The target was a bacterial DUF433 domain-containing protein.

Target sequence: MTDREGKRRIVSDPEIRFGKPSVRGTRIAVEDILRMASQGQSIADVLAQYPNLSKEDVLAAHEFAADHIRDAFSSRPEAAE

Starting nanobody, numbered sequentially along the chain: ELQLVESGGGLVQAGGSLTVSCAASGDISSFFILGWSRQAPGKERELVAEITNDGRTSYADTVKGRFTISRDNAKNTLYLQMNSLKPEDTAMYYCAAAPAGDSDEPDHWGQGTQVTVSG

Backbone model:
């Protein structure tokens, strides 16, 4: 997912959070957002805690996680040979 | 303004243990990430360990299983327990506090405490 300037919202920088996928311009990792959701926090709760995040940033974190699950599952099966 | 003061460094033999502490003059609960970095002579500073405000931890591969980060928000203090120390752990250890939001904001960090591992 990209912002209005076409830049990716989820980035990895080895100097930030040990290179974990994170929201661009913040130190909030995708895993942090997923952990907050697993603890029962709504998107509104997350945005109230971290006002530098946008709703689009939170959705991008969920999309990134979903894409990685699908990528692992949808890797080319040997049966496709 | 947050001020960070490290203490507890010293000389220790290889295989030994040491705890370094970081006392904060302000409320550390408002910072999303607290951590320890280190800089050995002639090397770039590197992340060693970090802990989130809800207690989740991450470590550099070179220290996993040997180092433990913890925080005590009531005392405004961050700790790094270092076990099974090696000569390559010799470095100046810096405590840091990073805001969650704008990554262009500079980290708050102290003057450091020297850890020297002999043997």
């Amino acid at each position: 997912m990209t912002d209005r300037e076409g830049k990716r919202r989820i980035v990895s920088d080895p100097e930030i959070r040990f290179g974990k996928p994170s929201v661009r311009g913040t130190r909030i990792a995708v895993e942090d957002i997923l952990r907050m959701a697993s603890q029962g926090q709504s998107i509104a709760d997350v945005l109230a805690q971290y006002p530098n995040l946008s709703k689009e940033d939170v959705l991008a974190a969920h999309e990134f996680a979903a894409d990685h699950i699908r990528d692992a599952f949808s890797s080319r099966p040997e049966a496709a040979e | 303004e947050l001020q960070l003061v490290e203490s507890g460094g010293g000389l220790v033999q290889a295989g030994g243990s040491l705890t370094v502490s970081c006392a904060a003059s302000g409320d550390i609960s408002s910072f999303f990430i607290l951590g320890w970095s280190r800089q050995a002579p002639g090397k770039e500073r590197e992340l060693v360990a970090e802990i989130t405000n809800d207690g989740r931890t991450s470590y550099a591969d070179t220290v996993k299983g040997r180092f433990t980060i913890s925080r005590d928000n009531a005392k405004n203090t961050l700790y790094l327990q270092m076990n099974s120390l090696k000569p390559e752990d010799t470095a100046m250890y810096y405590c840091a506090a990073a805001p969650a939001g704008d990554s262009d904001e500079p980290d708050h960090w102290g003057q450091g405490t020297q850890v020297t591992v002999s043997g």

All structures and outcomes here are computed predictions, and none has been tested by experiment.

The first step paired the binder mutations S58Y and D102L, and predicted target engagement fell relative to the starting design. In CDR2, S58 had rested against target F18 and hydrogen-bonded to target K20; tyrosine touched both and bonded to target E31 instead. Position 102, in CDR3, stayed peripheral, while binder P99 and A100 lost their backbone hydrogen bonds to target R27. Neither mutation could be singled out, and the starting design remained the running best.

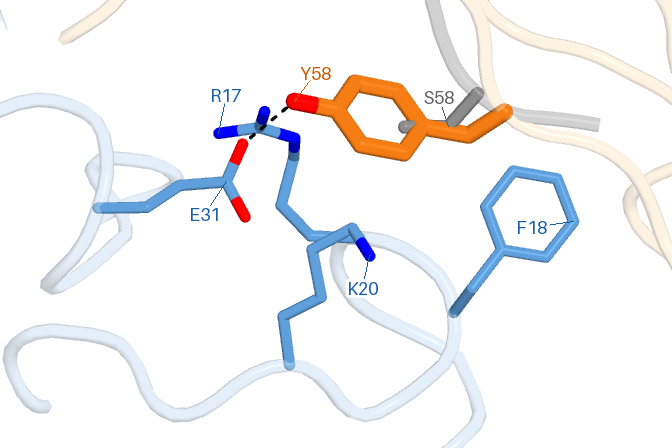
S58Y beside target R17, F18, K20 and E31, with the old side chain gray, the new one orange and target residues blue. Dashes in these pictures mark polar contacts in a single prediction; the text goes by what most predictions agree on, which may be fewer bonds.

With E50R and S103D, the binder was predicted to hold the target far less firmly. E50, in CDR2, had formed a salt bridge with target R17 and lain against target F18, while S103, in CDR3, had bonded backbone to backbone with target G25. The variant could not be placed reliably. Arginine facing arginine would plausibly turn attraction into repulsion, although S103D may also have contributed.

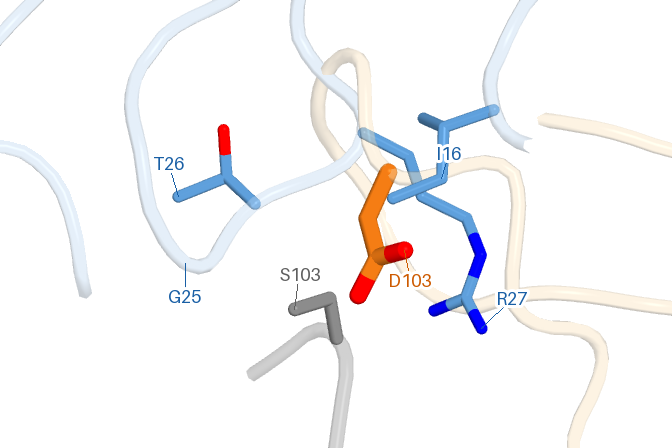
S103D laid onto the earlier design's pose, near target I16, G25, T26 and R27.

Predicted binding under E50A alone was severely impaired, and no dependable binding mode emerged. Alanine introduces neither bulk nor charge, so the likely cause was simply the loss of the glutamate's pairing with target R17 and its contact with target F18.

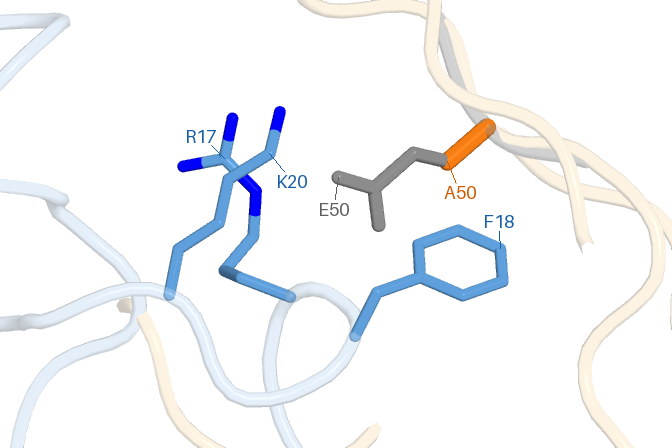
E50A laid onto the earlier design's pose, near target R17, F18 and K20.

A100P, in CDR3, left predicted engagement comparable to the running best and was not kept. Like alanine, proline lay against the hydrophobic side chains of target I28 and Y50. It has no amide hydrogen to donate, and the backbone bonds from binder positions 99 and 100 to target R27 disappeared. Those particular bonds seemed dispensable, or else the ring's rigidity compensated for them.

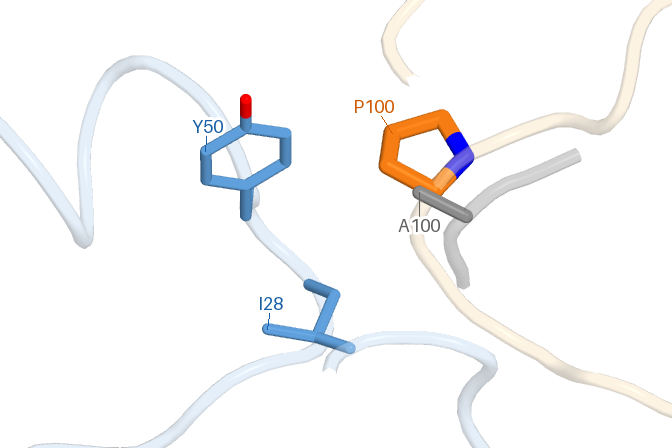
A100P beside target I28 and Y50.

With E50Q and P99Y, the modelled hold on the target was much weaker. Glutamine removed the charge that had paired with target R17, and tyrosine replaced a rigid CDR3 residue whose backbone had bonded to target R27. With no trustworthy structure, the effects could not be separated in this step.

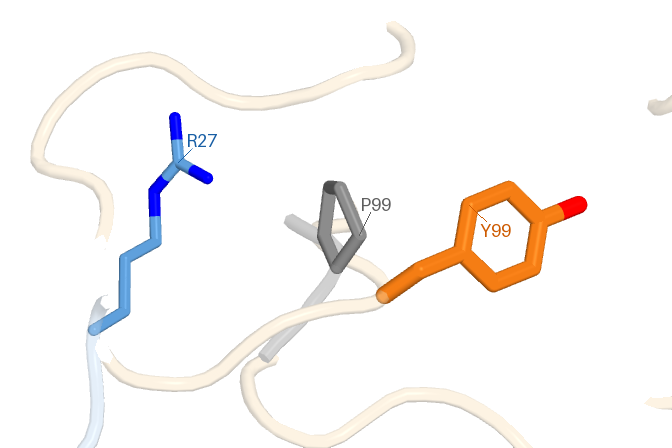
P99Y superimposed on the earlier design's pose, near target R27.

Under E50Q alone, predicted binding was again severely impaired, and the binder's placement was uncertain. This mutation was therefore sufficient for a loss like the preceding one. Glutamine has nearly the size and shape of glutamate and can still form hydrogen bonds, which pointed to the negative charge as the property needed opposite target R17.

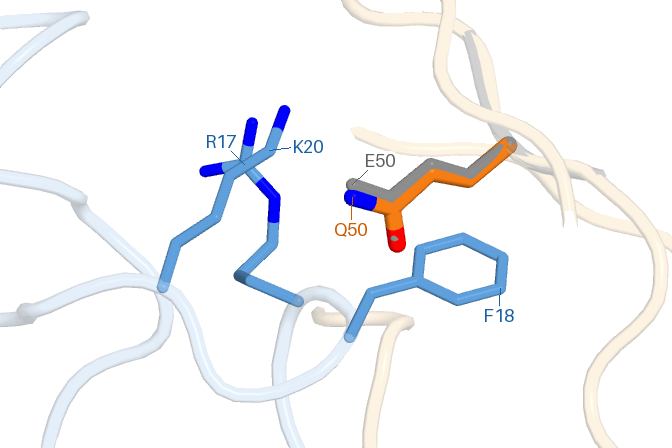
E50Q superimposed on the earlier design's pose, near target R17, F18 and K20.

T52W with D54T, both in CDR2, greatly reduced predicted engagement. T52 had only grazed target R17 and D32, and D54 had only grazed target Q39, so lost contacts explained little. Tryptophan may have been too large for a site so near the R17 salt bridge, but the variant gave no reliable structure to confirm this.

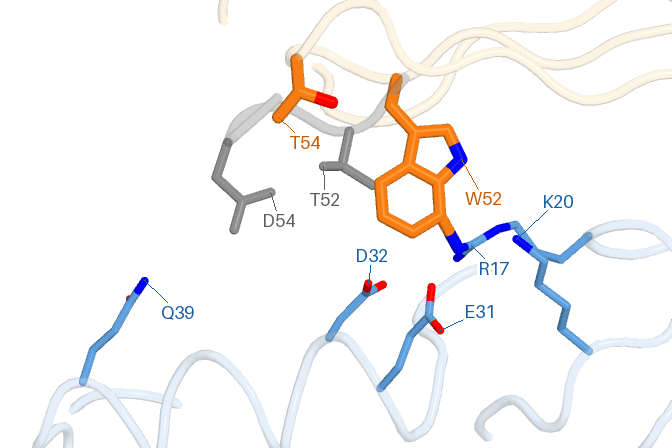
T52W and D54T with target R17, K20, E31, D32 and Q39.

With G101P and S103E, the binder was predicted to hold the target more firmly, and this variant became the running best. The CDR3 contacts shifted along the loop. Whereas G101 had been marginal, P101 settled against target I28 and Y50 and took over the backbone bond to target R27 from binder A100. Position 103 left target G25 and T26 to hydrogen-bond with target N52, and binder D102 gained contacts with target Y50 and the N52 backbone. Replacing flexible glycine with proline may have steadied this arrangement, though the mutations were not tested separately.

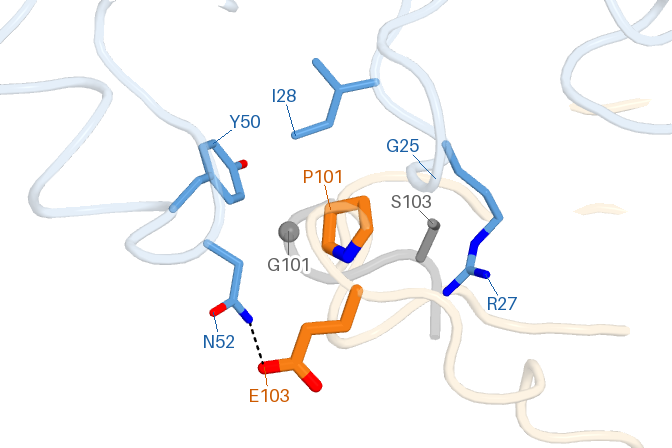
G101P and S103E near target G25, R27, I28, Y50 and N52, with the old binder laid onto the new pose.

Binding under P101E was predicted to be impaired. Glutamate gave up target I28 and Y50 for a hydrogen bond with target N52, and the backbone bonding to target R27 returned to binder P99 and A100. Binder D102 also lost its new contacts. A further carboxylate probably suited neither the hydrophobic patch nor a loop already rich in acids.

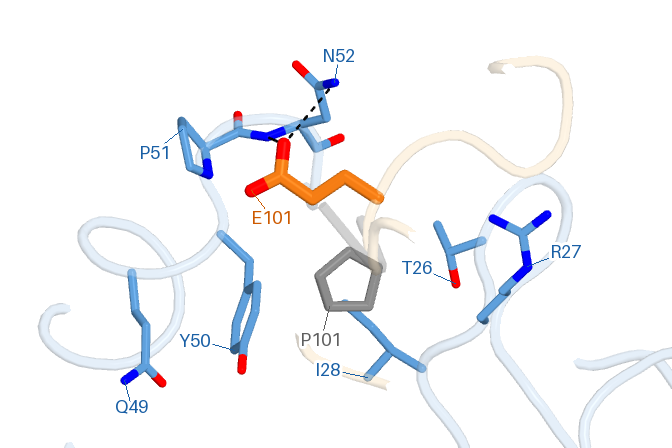
P101E beside target R27, I28, Y50 and N52.

F32Y together with E105D lowered predicted engagement relative to the running best. In CDR1, tyrosine kept the phenylalanine's contact with target D32, added a hydrogen bond to it and reached target Y50. In CDR3, E105 had made a backbone hydrogen bond with target R27, whereas the shorter aspartate found no lasting contact. Either that loss or the cost of burying a hydroxyl could have outweighed the added bond.

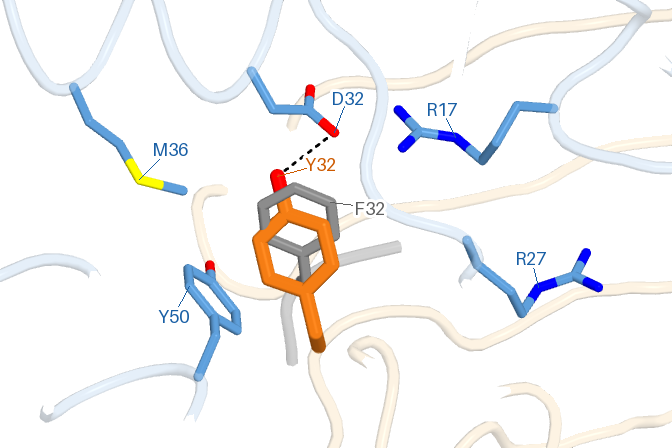
F32Y beside target R17, R27, D32, M36 and Y50.

With D54S and P101A, the binder was expected to hold the target about as firmly, and the running best stood. Position 54 went from slight contact to no steady contact. A101 moved to target N52, but binder A100 recovered the backbone bond to target R27, and binder F32 shifted from target D32 to R27 and I28. Other residues thus appeared able to cover for the proline in this variant.

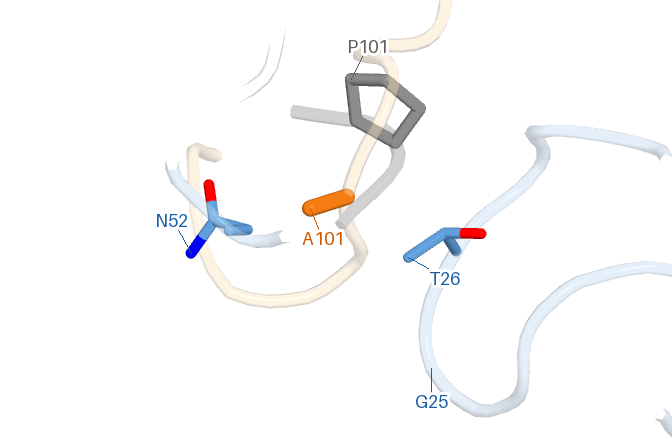
P101A near target G25, T26 and N52, with the old binder laid onto the new pose.

Computed binding under S58Y and Y59W was severely impaired, leaving the complex poorly defined. S58 had engaged target F18 and K20, while its CDR2 neighbour Y59 had merely brushed F18. Added bulk may have crowded this region. Both variants carrying S58Y had now fared worse, although each included another mutation.

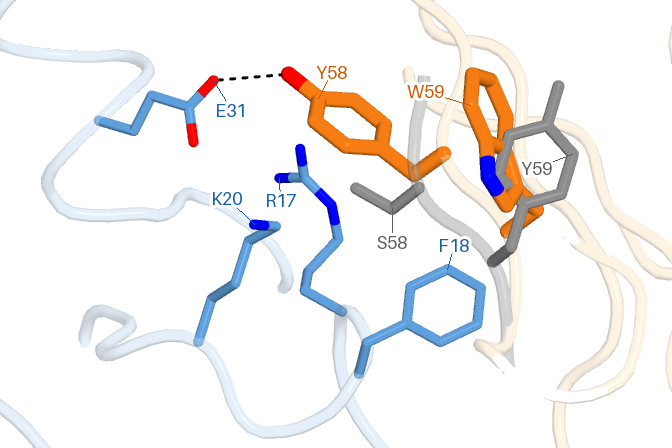
S58Y and Y59W with target R17, F18, K20 and E31.

D102Y with D107W, both in CDR3, reduced predicted engagement. Tryptophan lay against target R27 but could not replace the salt bridge made by D107. Tyrosine gained a backbone bond to R27 while giving up the contact of D102 with target Y50 and its bond to the target N52 backbone. Binder F32 and E103 also changed partners. The aromatic rings seemed a poor exchange for the acids' polar interactions, though the share of each was unknown.

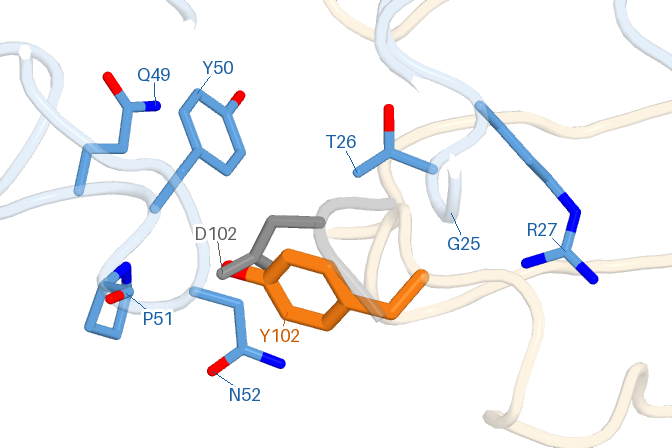
D102Y beside target R27, Y50, P51 and N52.

With E50M and P101N, the predicted hold was far weaker, and no credible placement was found. Methionine offered length but no charge to target R17 and K20, both of which formed salt bridges with E50 in the running best. Asparagine put a polar group where proline had met target I28 and Y50. The earlier single mutations suggested that losing E50 could have been enough.

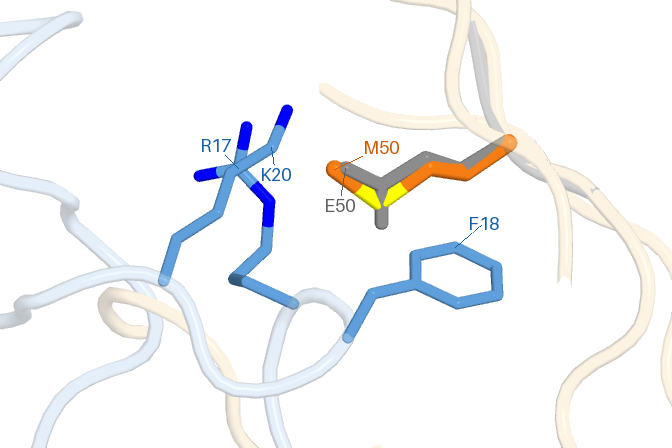
E50M laid onto the earlier design's pose, near target R17, F18 and K20.

Binding under I33P and E103S was predicted to improve, and both mutations were carried forward. In CDR1, proline kept the isoleucine's contact with target R17 and also reached target R27. The restored serine at 103 exchanged the hydrogen bond to target N52 for a backbone bond with R27. A closer fit around that arginine, or less charge in the acidic CDR3, may have helped; the credit belonged to the pair.

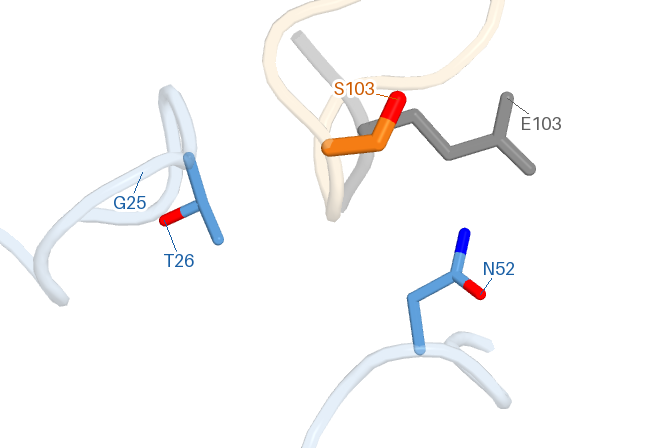
E103S beside target G25, T26 and N52.

After Y59H, predicted engagement was comparable to the running best, and tyrosine was retained. Both rings only skimmed target F18, consistent with a peripheral position that could accept a somewhat smaller side chain.

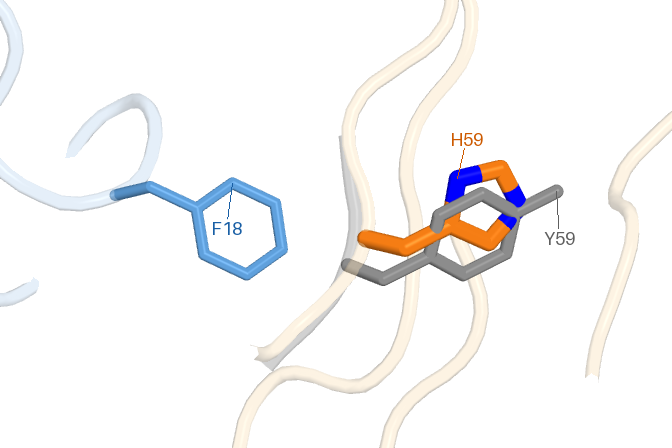
Y59H beside target F18.

With E50D and D107W, the binder was computed to hold the target far less firmly, and its position could not be established. The original acids had formed salt bridges with target R17 and R27, respectively. Aspartate preserved the charge at 50 but, being a methylene shorter, may not have reached its partner. Because the charge at 107 was removed at the same time, a need for glutamate's length remained an inference.

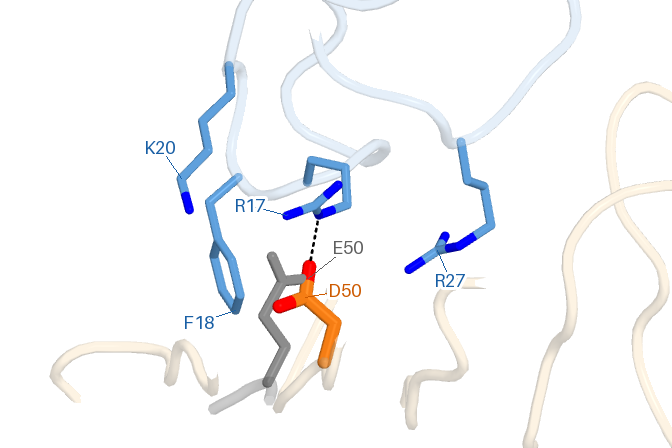
E50D with target R17, F18, K20 and R27.

Predicted binding under N53W was improved, and the mutation was kept. This CDR2 asparagine had made only glancing contact with target Y50. Tryptophan spread across target D32, R35 and M36 and hydrogen-bonded to target Q39, while binder F32 gained contacts with target I28 and M36. The indole probably suited this helical surface because its broad face could cover methionine and the stem of arginine while its NH served a polar partner.

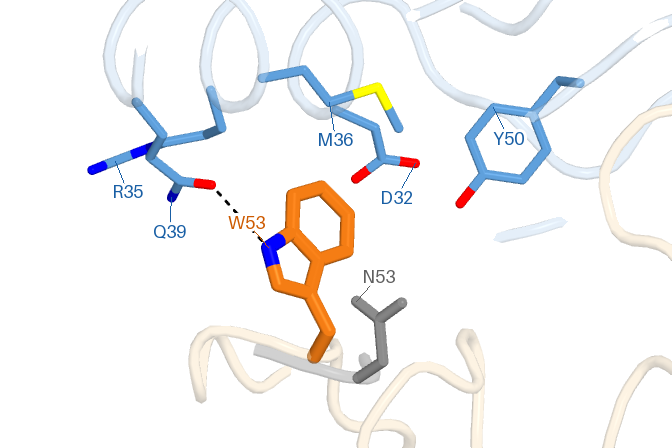
N53W beside target D32, R35, M36, Q39 and Y50.

That variant was the best overall, with predicted binding far better than at the start. It carried I33P, N53W and G101P, position 103 having returned to serine.

Final sequence: ELQLVESGGGLVQAGGSLTVSCAASGDISSFFPLGWSRQAPGKERELVAEITWDGRTSYADTVKGRFTISRDNAKNTLYLQMNSLKPEDTAMYYCAAAPAPDSDEPDHWGQGTQVTVSG

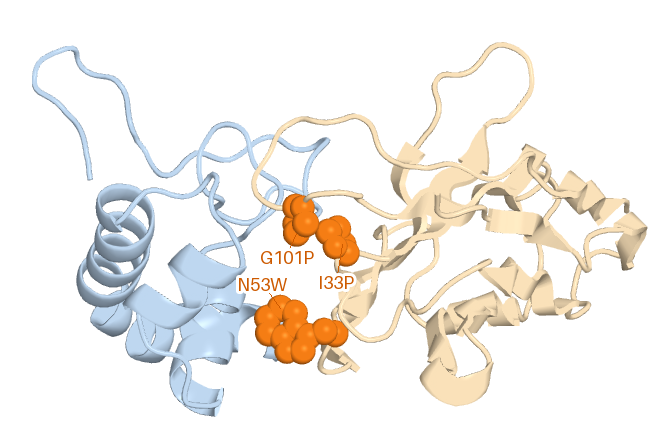
The final complex, with the target pale blue, the binder pale orange and side chains that differ from the start as orange spheres.

Above all, the predictions favored a glutamate at binder position 50, paired with target R17 and lying against target F18 alongside binder L47 and a small, polar S58. Other charge pairs accompanied it: binder D107 with target R27, and binder R56 with target E31 and D32. Target R27 also gathered backbone hydrogen bonds from CDR3, although the residues supplying them could vary. The preferred loop had proline at 101 and aspartate at 102 against target Y50, with the aspartate also bonded to target N52. In CDR1, a compact proline at 33 met target R17 and R27, and phenylalanine at 32 covered hydrophobic target I28, M36 and Y50. The clearest gain from a single mutation came from a large aromatic side chain with a hydrogen-bond donor at 53, set against the target helix.

The predictions disfavored every variant that replaced binder E50, as well as glutamate at 101. On the less certain evidence of paired mutations, they also disfavored larger aromatic residues at 52, 58 and 59, the exchange of the acids at 102 and 107 for bulky uncharged residues, and F32Y combined with E105D.